The target is a stress-response A/B barrel domain-containing protein from a Nitrospirota bacterium.

Target sequence: MIRHIVLFKLKPNITKQEVEGLTKGLNGLKESIKQVRALTVEMDVGGTPSSCDLALDALFDNMADVKTYSESPAHIEIVKMVERLCESRMKIDYQIKDASL

Starting antibody Fv, with heavy (HC) and light (LC) chains each numbered sequentially: VH: DVQLQESGPSLVKPSQTLSLTCSVTGDSISTKSWSWIRKFPGNRLEYMGYVSYEGYTVYNPSLKSRISITRDTSKNQYYLDLNSVTTEDTATYYCANNALEYWGQGTLVTVSA VL: DIVLTQSPATLSVTPGNSVSLSCRASQSVDNALHWYQQKSHESPRLLIKFTTSLESGIPSRFSGSGSGTDFTLSINSVETEDFGMYFCQQSSGMQDTFGGGTKLEIK

Structure prediction before any mutation:
């Protein structure tokens, strides 16, 4: 299985309503895209200079499913929002043997 | 600071391919998605499409299979190719990030016999 | 396609007065409506994102309001540097679209 993690840094002066819209949109990908086995979006609680602002943690069967997810209309729409509200993002995709929930 | 600059021909003959380059400085093109937009005579803006940060493309259906957007991350450039142009493709062409926050200066391309 | 209709096409104003520019969408775009200024011989400049959020570096005399299908850009006490074209743009669908523009000119 593949674990897909994305770390986001928000732009300065982003409103609470904008953050809520972004997190709602990202969480909605689980319902919109069947290849997503699990997906969570969580805000950072550390608040240090090296901290990001939020993380997406998702699970897929394989890298082909990650590609299908990335090209889905729902994902394309949310990426537009991400690029308007986030200063940066970093991602990693890695192999795991078994997903324990 | 992110800066974008279009380059390419200012005159193209009908039926030829219009080819433009966008050079990006101040950011790596591999971390963002990048768009082409055009402005027709009469101030009508049209979103043409983009290449995503992952390398896939999304195109305006009105341009069908005539459009191609590609990138070269080693040069920090991305490209527009528009095939089989007509005089109706005469416009000012802009490159921009997909959030449409940073725009190039624009380049006028005239399609004329 | 989502059609954005801007009105009026031209708006004449004396500097110091306030104005409102209208953008109407053919279907709901939620809050995914953005405003741009374009002066002669310049590229478009983002003013407001997501209906109400003022872009960094944009004067506070600019503000946005509305929701769904009806949106307004307001300029409180217009300055001479504000004259030019104003466009709305939506990012709700697969294909972004622009309004036809409103020209703001000196009265």

The structures and binding effects described here may be plausible, but all are computed rather than measured.

The first variant combines HC Y53H, HC V58I and LC S92R. HC Tyr53 rests against target Val79 and Arg89, while HC Val58 and LC Ser92 graze target Ile76 and Glu77, respectively. Is this a better predicted binder than the running best, the starting design?

Prediction: No, a far poorer one. No reliable bound structure emerges. Shrinking the tyrosine ring may cost packing, but the three mutations cannot be separated.

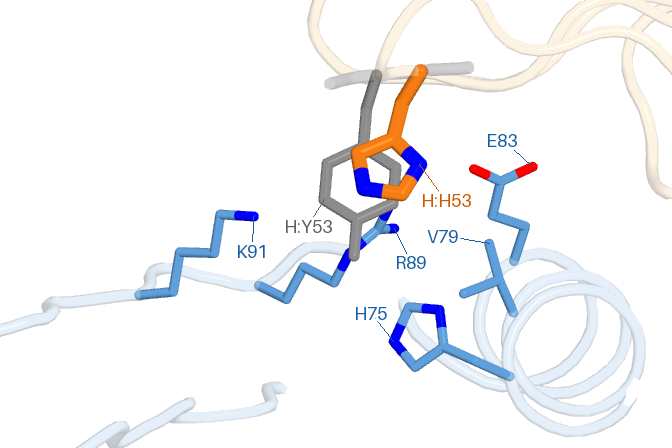
HC Y53H near target Val79 and Arg89, with the old side chain gray, the new one orange and target residues blue. Here and below, any dashes link polar atoms that lie close in one sampled model; the text goes by what most predictions agree on, which may be fewer bonds.

Next come HC L100I, LC F50S and LC S91K. LC Phe50, in CDR-L2, covers the target's helical Met81, Arg84 and Leu85. HC Leu100 brushes target Arg84, and LC Ser91 brushes Lys80 and Arg84. Would the modelled binding be better or worse?

Prediction: Much worse, with no dependable pose. Removing a hydrophobic ring and placing lysine near two positive residues are both plausible causes.

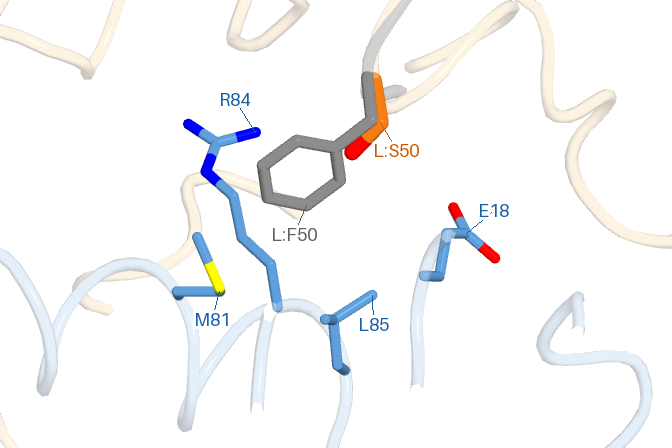
LC F50S, overlaid on the earlier pose, with target Met81, Arg84 and Leu85.

Consider HC K32R, HC Y56N and LC S92T. HC Tyr56 lies against target Glu71 and Ile76 and hydrogen-bonds to the Ser70 backbone. HC Lys32 skims target Glu83, Glu87 and Arg89, and LC Ser92 skims Glu77. Does predicted binding rise?

Prediction: No, it stays about flat. HC Asn56 only grazes the target, and the other two contacts remain marginal. The tyrosine may be dispensable, unless its loss is offset here.

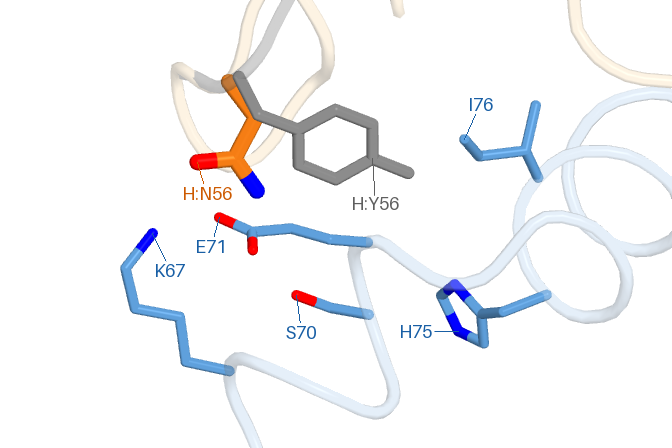
HC Y56N with target Ser70, Glu71 and Ile76.

LC S92Y alone enlarges the CDR-L3 serine at the edge of target Glu77. Is binding gained or reduced in the model?

Prediction: Reduced. The tyrosine still makes little contact with Glu77, and LC Met94 loses its packing against target Ile76. The ring may disturb the loop while adding nothing useful.

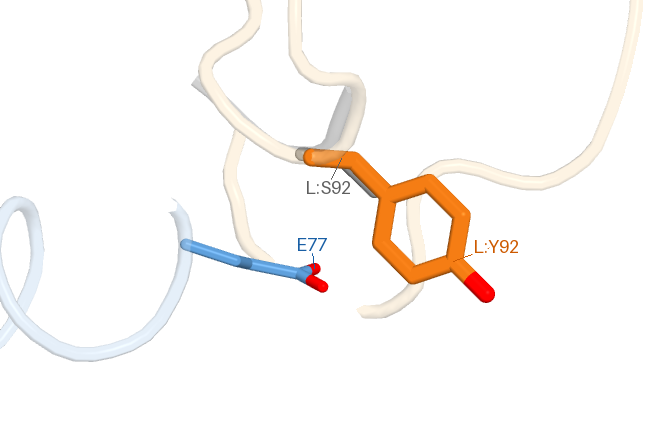
LC S92Y beside target Glu77.

Now take HC S33N, HC E54Q and LC Q95W. HC Ser33 hydrogen-bonds to target Glu83 through both backbone and side chain. HC Glu54 hydrogen-bonds to target Ser70 and forms a salt bridge with Lys91, while LC Gln95 brushes target Lys80. What would you expect for binding?

Prediction: Probably a severe weakening. The complex cannot be modelled with confidence. Glutamine cannot keep the salt bridge, though either larger side chain could also be responsible.

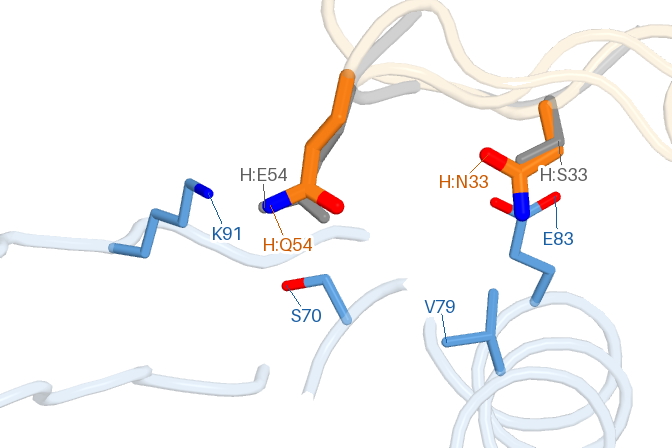
HC S33N and E54Q, overlaid on the earlier pose, with target Ser70, Glu83 and Lys91.

HC E101K reverses the charge of a CDR-H3 glutamate that forms a salt bridge with Lys11, in a target loop. Does this make a better predicted binder than the running best?

Prediction: No, a poorer one. The new lysine finds no stable contact, probably because an attraction has become a repulsion.

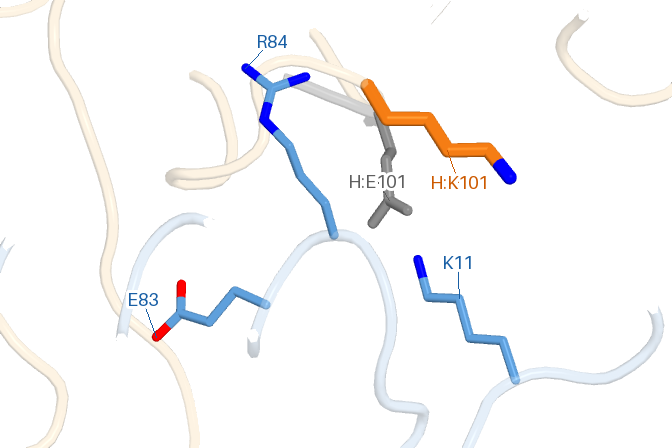
HC E101K with target Lys11, Glu83 and Arg84.

Another variant joins LC F50L, Q89H and G93S. LC Phe50 covers target Met81, Arg84 and Leu85, LC Gln89 hydrogen-bonds to target Arg84, and the LC Gly93 backbone bonds to target Lys80. Would you expect better or worse binding?

Prediction: Neither; about the same. Leucine still covers Arg84 and Leu85, serine keeps the backbone bond, and histidine only grazes Arg84. Retaining a hydrophobic side chain at LC 50 may be enough.

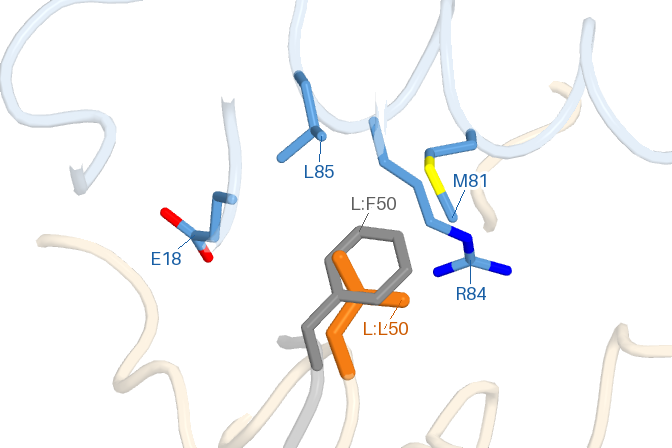
LC F50L with target Met81, Arg84 and Leu85.

HC S33G removes the CDR-H1 side chain from a residue that bonds twice to target Glu83. Does computed binding rise?

Prediction: No, it falls sharply. Both bonds disappear. HC Asn98 gains bonds to target Lys80, Glu83 and Arg84, but HC Ala99 and LC His34 lose contacts with Arg84, and LC Phe50 leaves target Met81. The serine seems to anchor the wider arrangement.

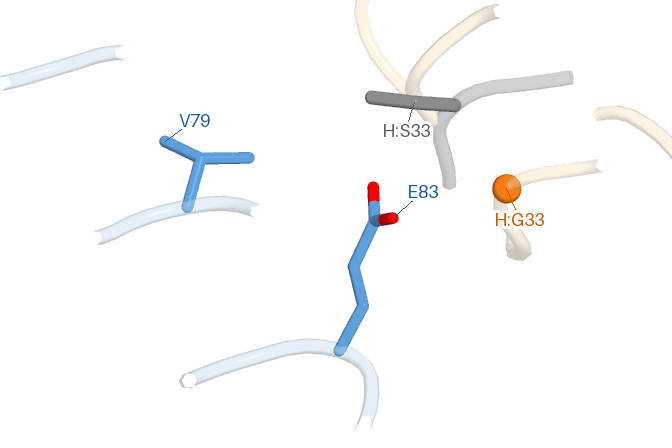
HC S33G with target Val79 and Glu83.

LC F50W puts a larger ring in place of the phenylalanine over target Met81, Arg84 and Leu85. Is predicted binding gained or reduced?

Prediction: Greatly reduced, and no trustworthy pose is found. Since leucine is tolerated in an earlier variant, tryptophan is probably too bulky for this patch.

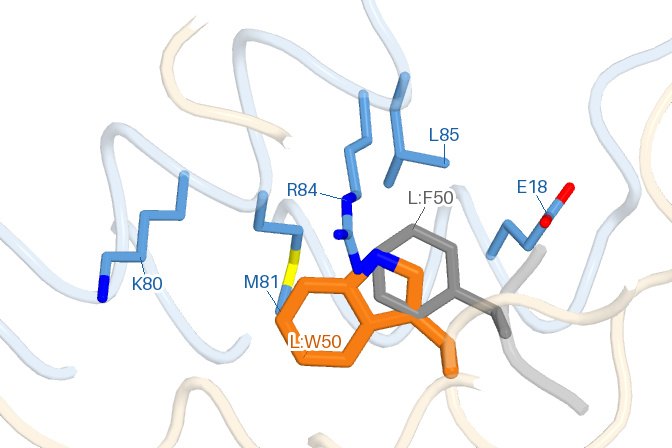
LC F50W with target Met81, Arg84 and Leu85.

LC S92K replaces the serine that just reaches target Glu77. What, if anything, would you expect this to do to binding?

Prediction: Probably strengthen it. The lysine lies along Glu77 and forms a salt bridge, apparently supplying reach and charge that serine lacks. Arginine might do likewise, but its two companion mutations obscure its effect in the first variant. LC S92K is carried forward into a new running best.

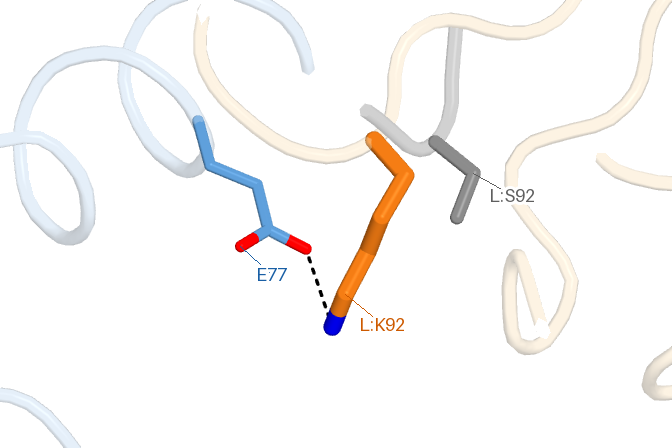
LC S92K beside target Glu77.

On that background come HC N98L, HC E101D and LC M94L. HC Asn98 lightly contacts target Lys80, Glu83 and Arg84. HC Glu101 pairs with target Lys11, and LC Met94 sits against target Pro73 and Ile76. Is the result a better predicted binder?

Prediction: Yes, it is. HC Leu98 nestles against Lys80 and Glu83, presumably along their carbon chains, and HC Asp101 keeps the salt bridge. LC Leu94 retains the packing, with a backbone bond to Lys80. Closer packing may explain the gain, though no single mutation can be credited. All three join the running best.

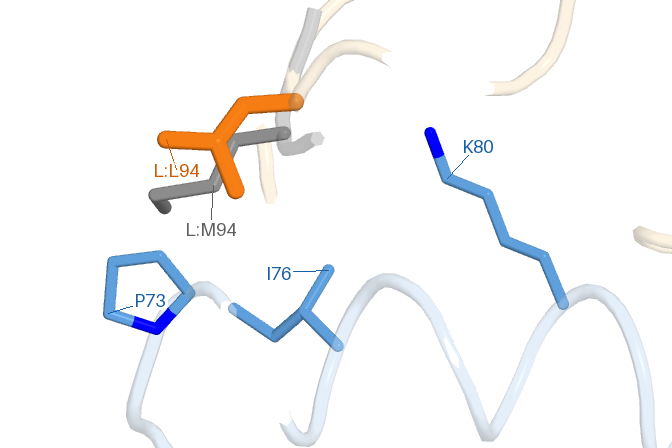
LC M94L with target Pro73, Ile76 and Lys80.

LC G93Q adds a long side chain to the CDR-L3 glycine whose backbone bonds to target Lys80. Would the variant be expected to bind better or worse?

Prediction: Much worse. The backbone bond survives, so the contacts do not explain the drop. Given the earlier tolerance of serine, the loop may accommodate only small residues here.

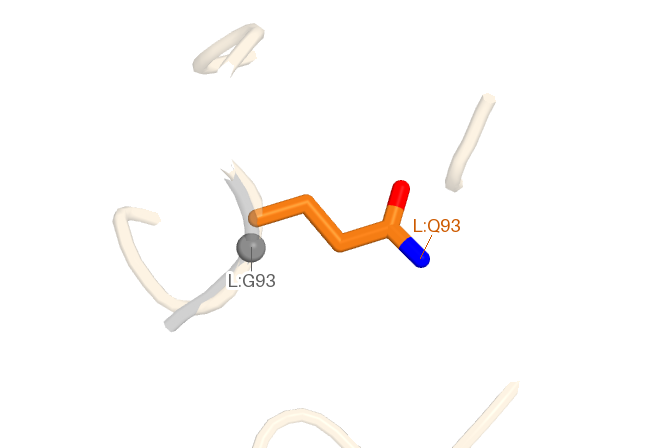
LC G93Q, with no target residue close enough to be drawn.

Consider HC Y56V, LC H34Q and LC K92D together. HC Tyr56 lies against target Glu71 and Ile76, LC His34 against target Arg84, and LC Lys92 pairs with target Glu77. Does modelled binding rise?

Prediction: No, it falls steeply. Valine retains Glu71, HC Val58 takes over Ile76, and glutamine still meets Arg84. Aspartate, however, puts a negative charge beside Glu77. That repulsion in place of a salt bridge is a likely contributor, though it is not tested alone.

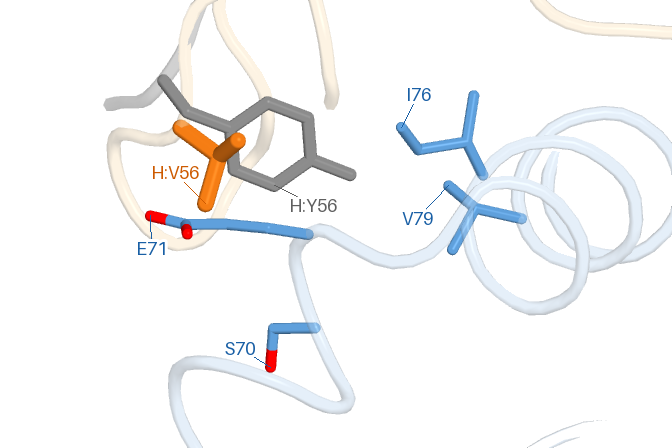
HC Y56V with target Glu71 and Ile76.

HC L100T makes a CDR-H3 residue that only brushes target Arg84 smaller and more polar. Is binding gained or reduced in the model?

Prediction: Greatly reduced. Threonine has no lasting target contact. HC Thr31 and Lys32 lose bonds to target Arg89 and Glu87, and HC Leu98 leaves target Lys80, although HC Ala99 and LC Ser91 gain contacts. The leucine may support the shape of its loop.

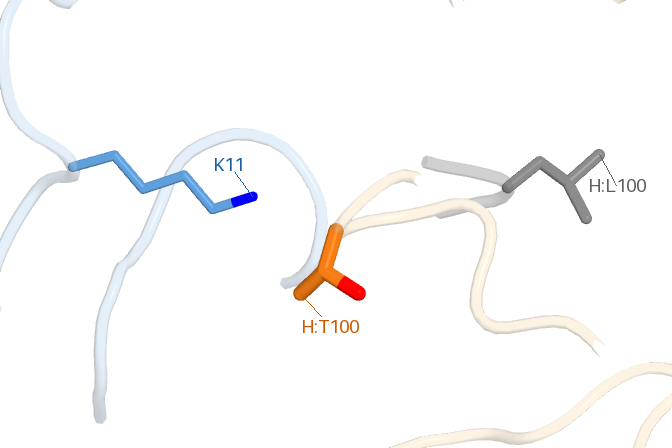
HC L100T near target Lys11, with the earlier binder overlaid on the new pose.

HC E54W replaces the CDR-H2 glutamate that bonds to target Ser70 and pairs with Lys91. What would you expect this to do to binding?

Prediction: Probably weaken it. Tryptophan settles against target Ser70, His75 and Val79, but the packing apparently does not repay the lost hydrogen bond and salt bridge.

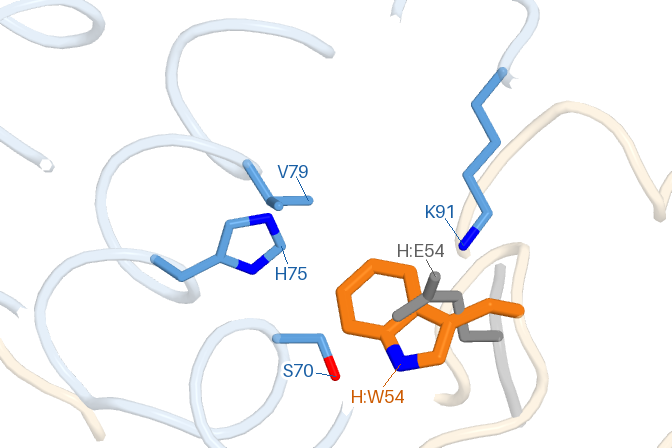
HC E54W with target Ser70, His75, Val79 and Lys91.

The overall best carries HC N98L, HC E101D, LC S92K and LC M94L. It has a confidently modelled interface and is predicted to bind far better than the starting design.

Final sequence: VH: DVQLQESGPSLVKPSQTLSLTCSVTGDSISTKSWSWIRKFPGNRLEYMGYVSYEGYTVYNPSLKSRISITRDTSKNQYYLDLNSVTTEDTATYYCANLALDYWGQGTLVTVSA VL: DIVLTQSPATLSVTPGNSVSLSCRASQSVDNALHWYQQKSHESPRLLIKFTTSLESGIPSRFSGSGSGTDFTLSINSVETEDFGMYFCQQSKGLQDTFGGGTKLEIK

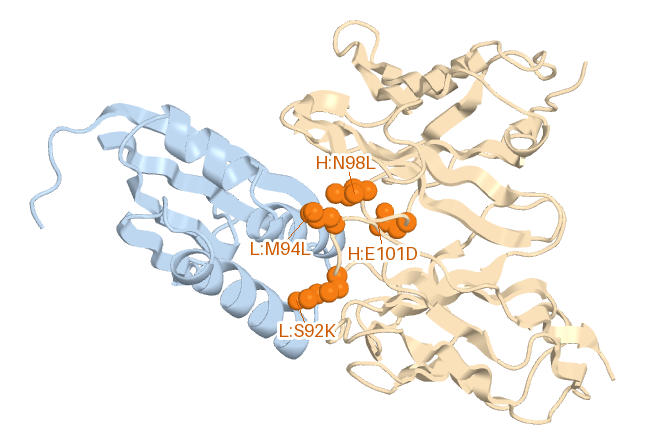
The final complex, with the target pale blue, the binder pale orange and the mutated side chains as orange spheres.

The predictions favor a binder that grips the target's helical surface from Pro73 to Leu85 and matches the charges on and around it. That means lysine at LC 92 for target Glu77, and acidic residues at HC 101 for target Lys11 and HC 54 for target Lys91. LC Asp96 also pairs with target Lys80, though it is never varied. HC Ser33 is favored for bonding to target Glu83.

For packing, the predictions favor phenylalanine or perhaps leucine at LC 50, over target Arg84 and Leu85. The leucines at HC 98, against target Lys80 and Glu83, and LC 94, against target Pro73 and Ile76, are supported as part of a combination. LC 93 appears best kept small, and HC 100 best left as leucine despite its slight contact. The predictions disfavor reversing paired charges, stripping the side chain from HC 33, and introducing tryptophan at LC 50 or HC 54 or tyrosine at LC 92.